# Design review: a nanobody against a Paenibacillus adenylation domain protein

A tryptophan on a beta strand marks this site, with two tyrosines on nearby strands and an acidic loop just beyond it. The target is an amino acid adenylation domain-containing protein from Paenibacillus, possibly a single domain of it, and the binder is a nanobody.

Target sequence: DGSIEYLGRIDHQVKIRGYRIELGEVEAQLLTVDGIQKAVVTAWENEDGHKDLCAYIVASESMSLPELRNALQPKLPDYMIPTYVVQLDRFP

Starting nanobody: QVQLQESGGGLVQSGGSLRLSCAASRNIAGMLQQGWYRQAPGNQRELVASIKQDGSTNYVDSVKGRFTISRDIAENTVYLQMNSLNPEDTAVYYCKGWSLHPFKKTQYWGKGTQVTVSS

Computed backbone of the complex, before any changes:
Amino acid sequence: DGSIEYLGRIDHQVKIRGYRIELGEVEAQLLTVDGIQKAVVTAWENEDGHKDLCAYIVASESMSLPELRNALQPKLPDYMIPTYVVQLDRFP
Amino acid sequence: QVQLQESGGGLVQSGGSLRLSCAASRNIAGMLQQGWYRQAPGNQRELVASIKQDGSTNYVDSVKGRFTISRDIAENTVYLQMNSLNPEDTAVYYCKGWSLHPFKKTQYWGKGTQVTVSS
């Protein structure tokens, strides 16, 4: 897949369940969350062909998905909040 | 590496209930999705229910309203509560999980637990 190549790109649009989503907007809001140092958002296709948002983050402290979603809820509409989070020590 | 172990299967009469458990050898909080699949003799393995990292769930139509998937992250365990069972639910039930690390999907399967529903 092109996932590694995608890590260096922003402002791509994806369509998820009928919504057009600017990935760069989600990434920008992630970077406003205290403790997040880097963020890349990608769409990941599930086994049934539907896509979900995955946030890859580098953060100063461990961050759970509930914590991240709570921080994003006042900043983004629900359909733009990532389904998955993968926290890395650094981006590859 | 994650190992998954199912338990809770058995023989139950039609209309009865069972609760399946799937214990993981490692922390499941980082898994992106977990689910239950089943396979009856002569059939393909089919999705029954799944739960995503954000807590959202999906069910095949034939079990909707009767089965409930849930998880206990502290216990590293995923459950399938099966109510109003009928003989068509008879199958081997498999626990499945997958993770993304970071761009390589890794899938994990349990060995299965038999559920037999008598009429």

All structures and binding effects here are computed from modelled interfaces, not measured. Numbering runs sequentially along each chain and follows no antibody scheme. Each variant is built on and compared with the reference, the best design up to that point.

(1) Q107E changes a CDR3 glutamine that only grazes target E47. When it is introduced into the starting design, predicted binding improves, and the variant becomes the reference. E107 has no stable partner on the target, so the contacts do not explain the gain.

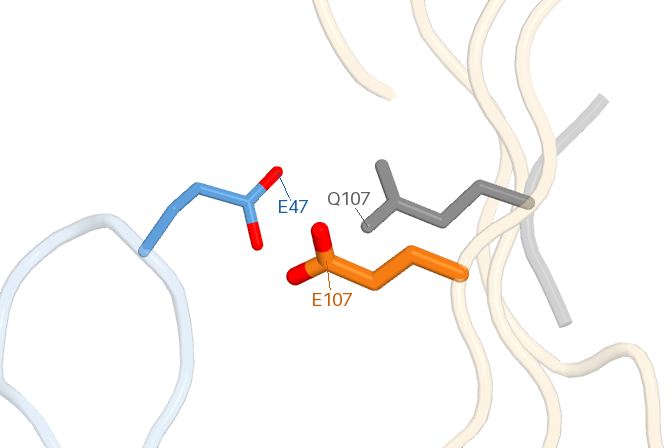
Q107E near target E47, with the old side chain gray, the new one orange and the target blue. Only one of the repeated predictions is pictured each time, with dashes for its possible hydrogen bonds; a bond that most other predictions lack is treated as absent in the text.

(2) K105P replaces a CDR3 lysine that brushes target W44 and E45. The modelled grip loosens sharply, and no reliable bound arrangement emerges. Proline may restrict the loop's backbone unfavorably, or the lysine itself may be missed.

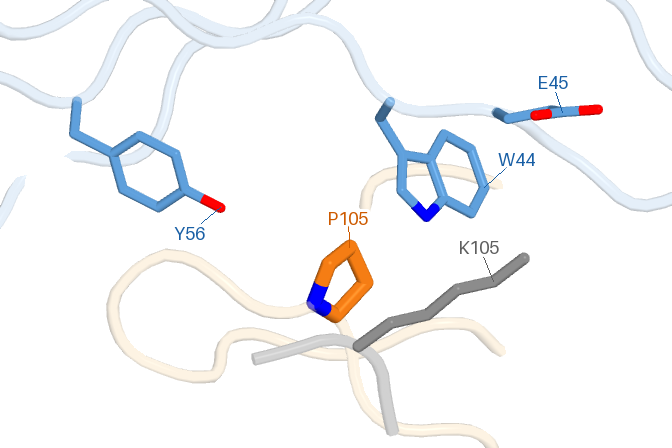
K105P with target W44, E45 and Y56.

(3) L100V shortens a CDR3 leucine that rests on target W44 and C54 and hydrogen-bonds through its backbone to Y56. The target is predicted to find this a tighter partner, and the substitution is kept. V100 touches target W44, Y56 and V86, while binder Y37 and L47 settle against target E47, though binder Q33 loses a hydrogen bond to target Y84. The smaller branched side chain may let the nanobody seat better.

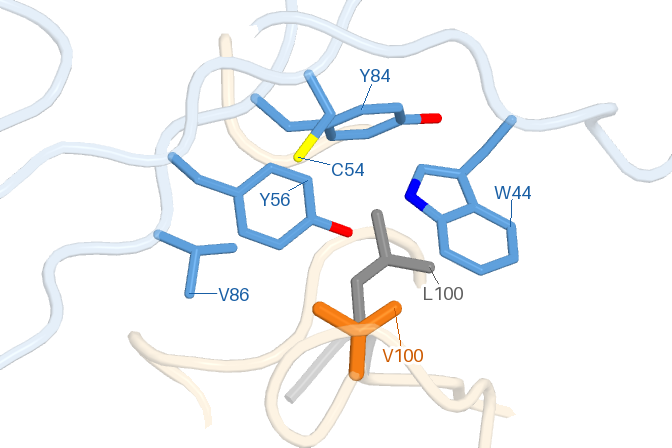
L100V with target W44, C54, Y56 and V86.

(4) K105P returns on the new reference, where the lysine lies against target W44. Predicted binding weakens. Proline still meets W44, but binder L47, K96 and W98 each lose an interaction with target E47, suggesting that the disturbance spreads beyond the substituted position.

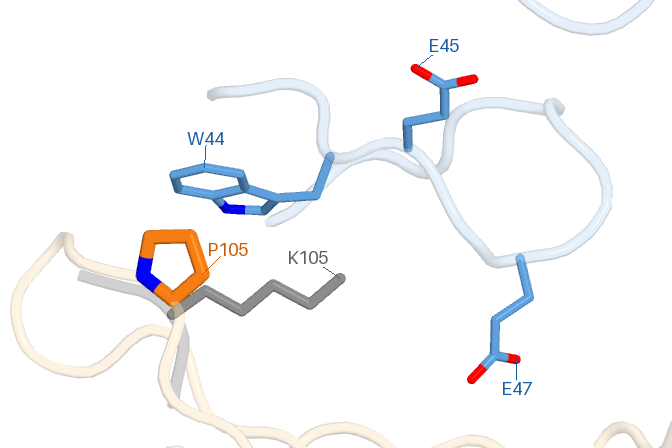
K105P with target W44, E45 and E47.

(5) W98L replaces a CDR3 tryptophan that contacts target W44 and Y84 and hydrogen-bonds to E47. The computed grip loosens. Leucine makes no lasting contact, probably because it lacks both the broad ring that reaches the aromatics and the NH that can bond to the glutamate.

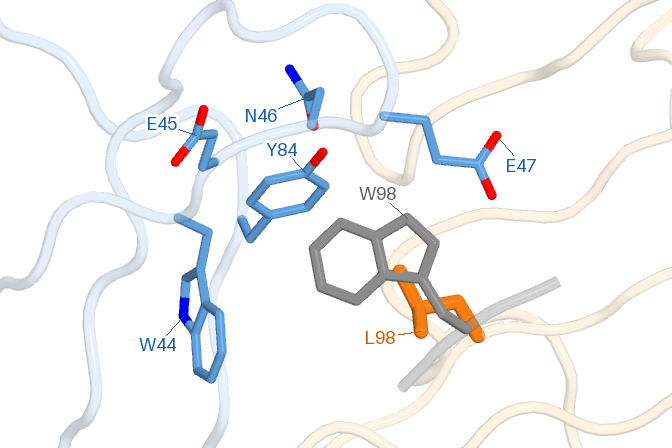
W98L with target W44, E47 and Y84.

(6) W98L/K105P combines the last two substitutions, replacing two residues that lean on target W44. The target is expected to find this a far looser partner. No dependable pose is found, consistent with two individually harmful changes compounding.

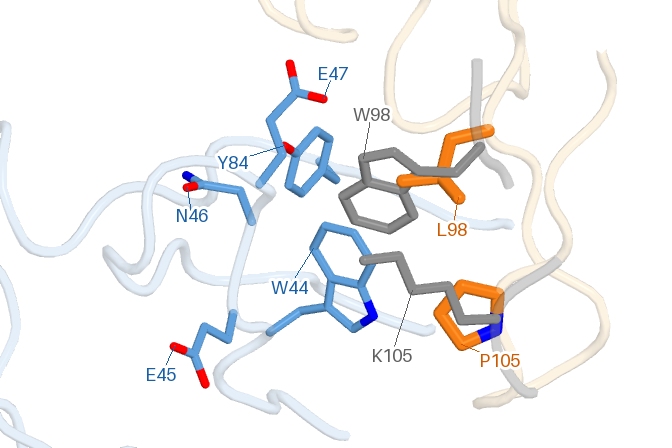
W98L/K105P with target W44, E47 and Y84.

(7) Q33E/F103L alters a CDR1 glutamine touching target E47 and a CDR3 phenylalanine touching target Y56 and P92. Predicted binding improves, and both substitutions join the reference. E33 meets target N46 and E47 and hydrogen-bonds to the E47 backbone, despite the neighboring like charge. L103 lies on target I4 and L7. The new bond or the new aliphatic packing could be responsible, but neither substitution is tested alone.

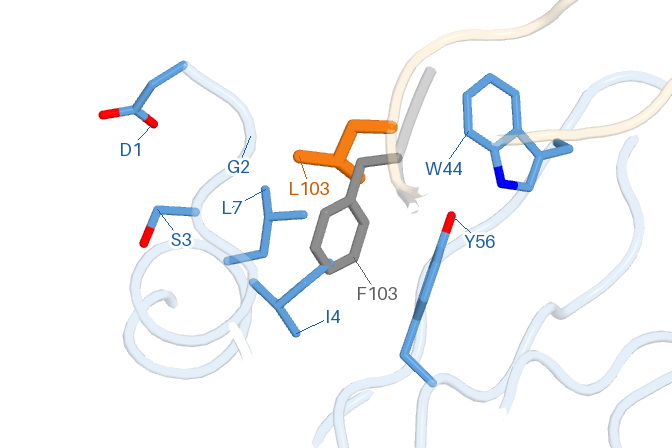
F103L with target I4, L7 and Y56.

(8) V100A trims the valine that sits against target W44. The modelled grip loosens. Alanine still touches W44, but backbone bonding to target Y56 shifts from binder P102 to A100 and H101. A lone methyl may be too small to hold the loop in register.

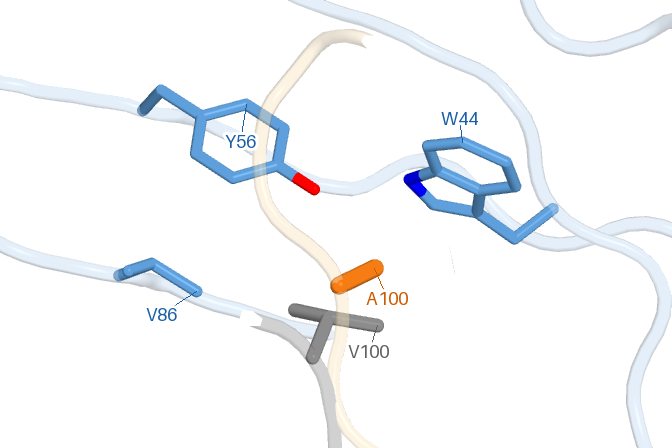
V100A with target W44, Y56 and V86.

(9) D54Y/P102V changes two loops. In CDR2, D54 forms a salt bridge with target R69 and a backbone bond with T83; in CDR3, P102 rests on target Y56 and L88, its backbone bonded to Y56. The target is predicted to find this a much looser partner. Y54 now touches only target L65, and V102 only target P92. The lost polar links are a plausible cause, though the two effects cannot be separated.

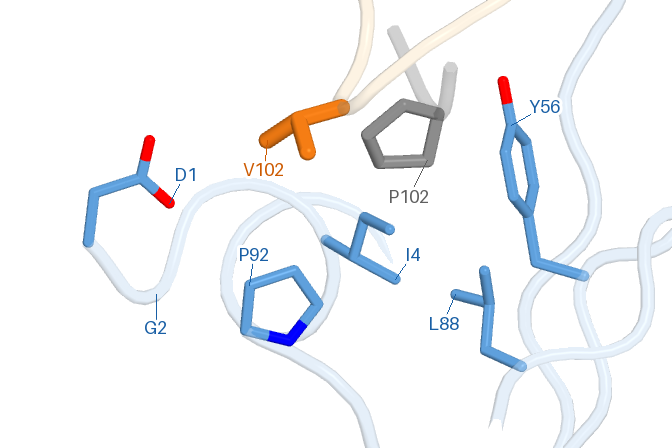
P102V with target Y56, L88 and P92.

(10) P102D replaces the same proline, beside target Y56 and L88, with an acid. Predicted binding weakens greatly. D102 holds no stable contact and the backbone bond to target Y56 is gone, likely because a carboxylate is costly to bury on this largely nonpolar patch.

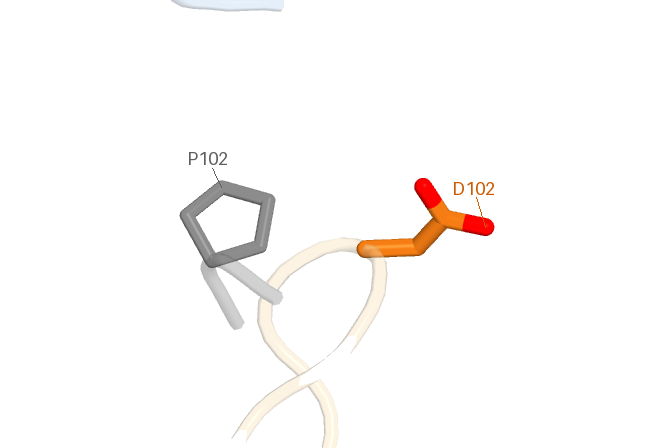
P102D, with the old binder laid onto the new pose and no target residue near enough to draw.

(11) D54E/P102L lengthens the acid paired with target R69 and replaces the proline on target Y56. The computed grip is about the same, and the reference stands. E54 touches target L65, R69 and T83 without the salt bridge, while L102 reaches target P92 and keeps the backbone bond to Y56. In this combination, the salt bridge appears dispensable.

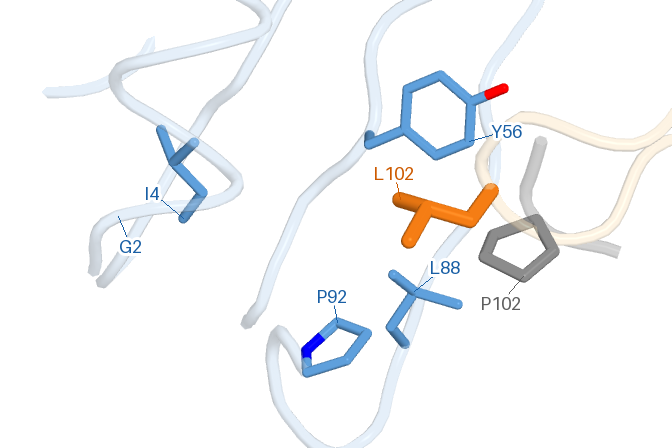
P102L with target Y56, L88 and P92.

(12) P102G removes the ring that lies on target Y56 and L88. The target is expected to find this an essentially unchanged partner, so proline stays. Glycine gives up the packing but retains the backbone bond to Y56, which suggests that the bond matters more than the ring.

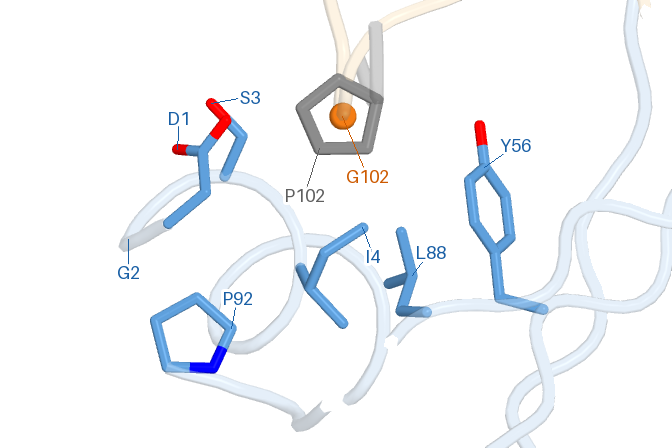
P102G with target Y56, L88 and P92.

(13) W98R puts a positive charge in place of the indole touching target W44, E47 and Y84. Predicted binding falls steeply. Arginine forms a salt bridge with target E47 and bonds to the E45 backbone, but leaves Y84, and binder P102 loses its bond to target Y56. Charge pairing seems unable to replace the fit of the aromatic ring.

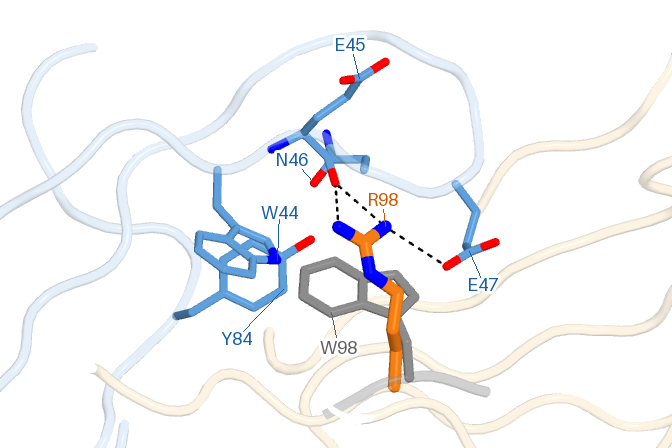
W98R with target W44, E45, E47 and Y84.

(14) K105F swaps the lysine against target W44 for an aromatic residue. The modelled grip loosens drastically, with no trustworthy pose to inspect. Since proline also does poorly here, lysine's flexibility or its charge near the target's acidic stretch may be what counts.

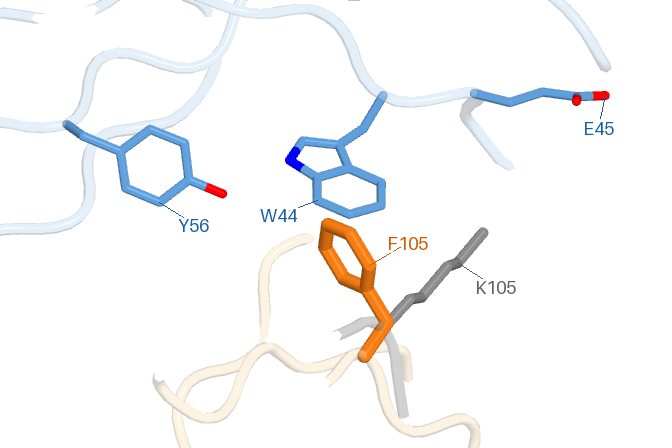
K105F laid onto the earlier design's pose, with target W44, E45 and Y56.

(15) S50D/D54W changes two CDR2 residues, the serine against target E47 and the aspartate at target R69 and T83. The target is predicted to find this a far looser partner, and the complex cannot be modelled with confidence. Repulsion from target E47 and crowding near R69 are both possible, but neither is isolated.

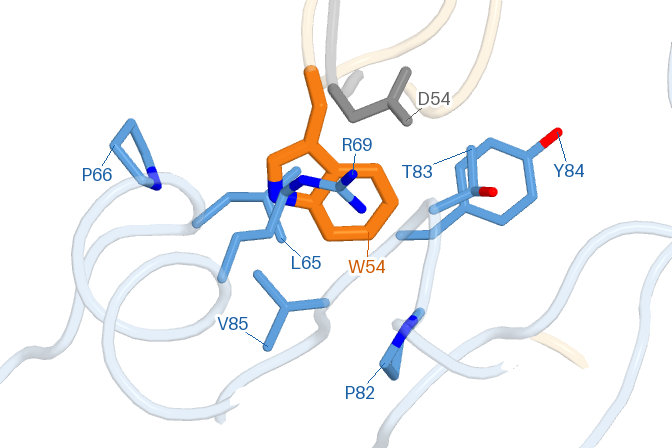
D54W laid onto the earlier design's pose, with target L65, R69 and T83.

(16) S50F enlarges the serine beside target E47. Predicted binding is much weaker. The ring touches target N46, E47 and D48, but binder K52, Y37 and N58 lose their respective packing against those residues. Its bulk probably displaces its neighbors from the acidic loop.

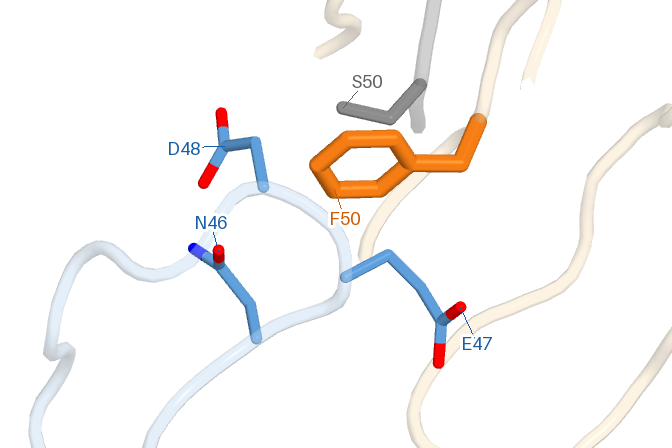
S50F with target N46, E47 and D48.

(17) L32Y replaces the CDR1 leucine that rests on target Y84. The computed grip loosens severely, and no pose is credible enough to give contacts. Tyrosine may be too large for the space.

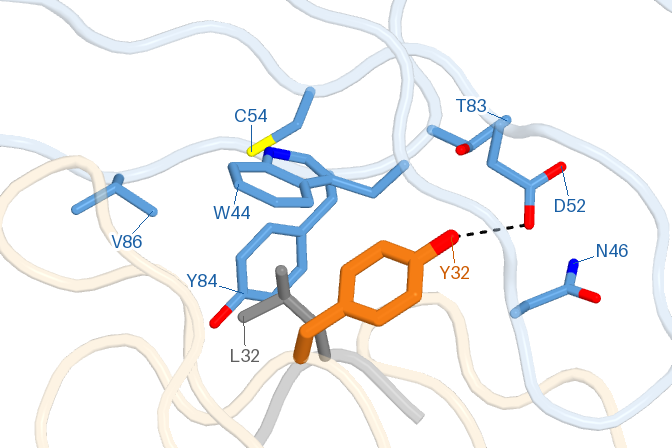
L32Y with target W44, Y84 and V86.

(18) E33D/K96T shortens the glutamate bonded to the backbone of target E47 and removes the CDR3 lysine paired with its side chain. The target is expected to find this a much looser partner. Without a settled pose, the cause is uncertain; either substitution could undo the hold on E47.

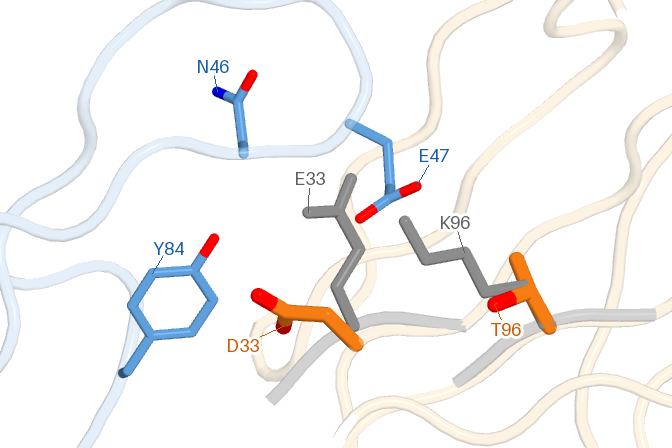
E33D/K96T laid onto the earlier design's pose, with target N46, E47 and Y84.

(19) L32V shortens the leucine on target Y84. Predicted binding weakens greatly, again without a reliable pose. With both a larger and a smaller replacement disfavored, this position seems to need leucine's particular reach and shape.

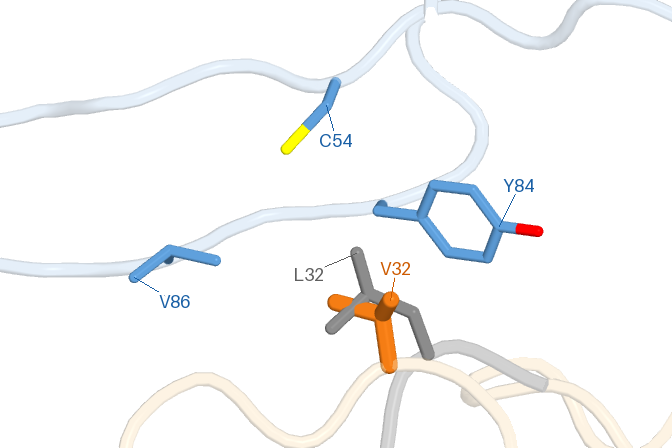
L32V with target C54, Y84 and V86.

The best design overall is variant 7, which carries Q33E/L100V/F103L/Q107E. It is predicted to bind far better than the start, and its interface is modelled with confidence.

Final nanobody: QVQLQESGGGLVQSGGSLRLSCAASRNIAGMLEQGWYRQAPGNQRELVASIKQDGSTNYVDSVKGRFTISRDIAENTVYLQMNSLNPEDTAVYYCKGWSVHPLKKTEYWGKGTQVTVSS

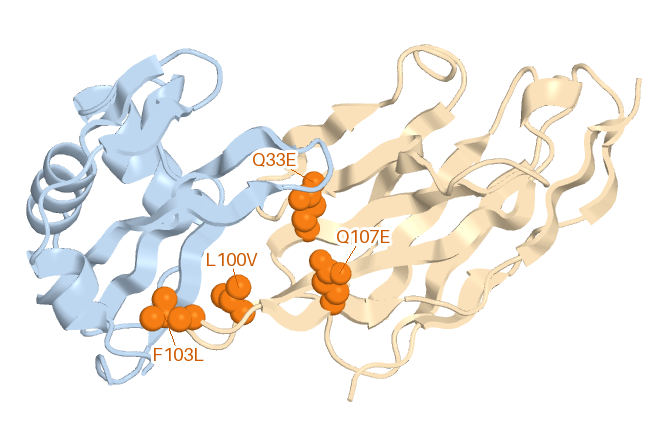
The whole final complex, with the target pale blue, the binder pale orange and the side chains that differ from the start as orange spheres.

The predictions favor a binder that fits the target's aromatic face and surrounds its acidic loop. Against target W44 and Y84, that means leucine at binder position 32, tryptophan at 98, valine rather than leucine or alanine at 100, and lysine at 105. Around target E47, the favored arrangement has hydrogen bonds from binder Y37 and W98, a salt bridge from K96 and a small residue at 50. Binder E33 and L103 are supported as a pair, and E107 helps for reasons the contacts leave open.

Binder position 102 appears to need its backbone bond to target Y56 more than any one side chain: glycine is tolerated, as is leucine alongside E54. At binder position 54, facing target R69, an acid is the best-supported choice, although aromatics there appear only in double substitutions. The predictions argue against aspartate at 102, bulk at 50, proline or phenylalanine at 105, resizing L32, and trading W98 for a smaller or charged side chain.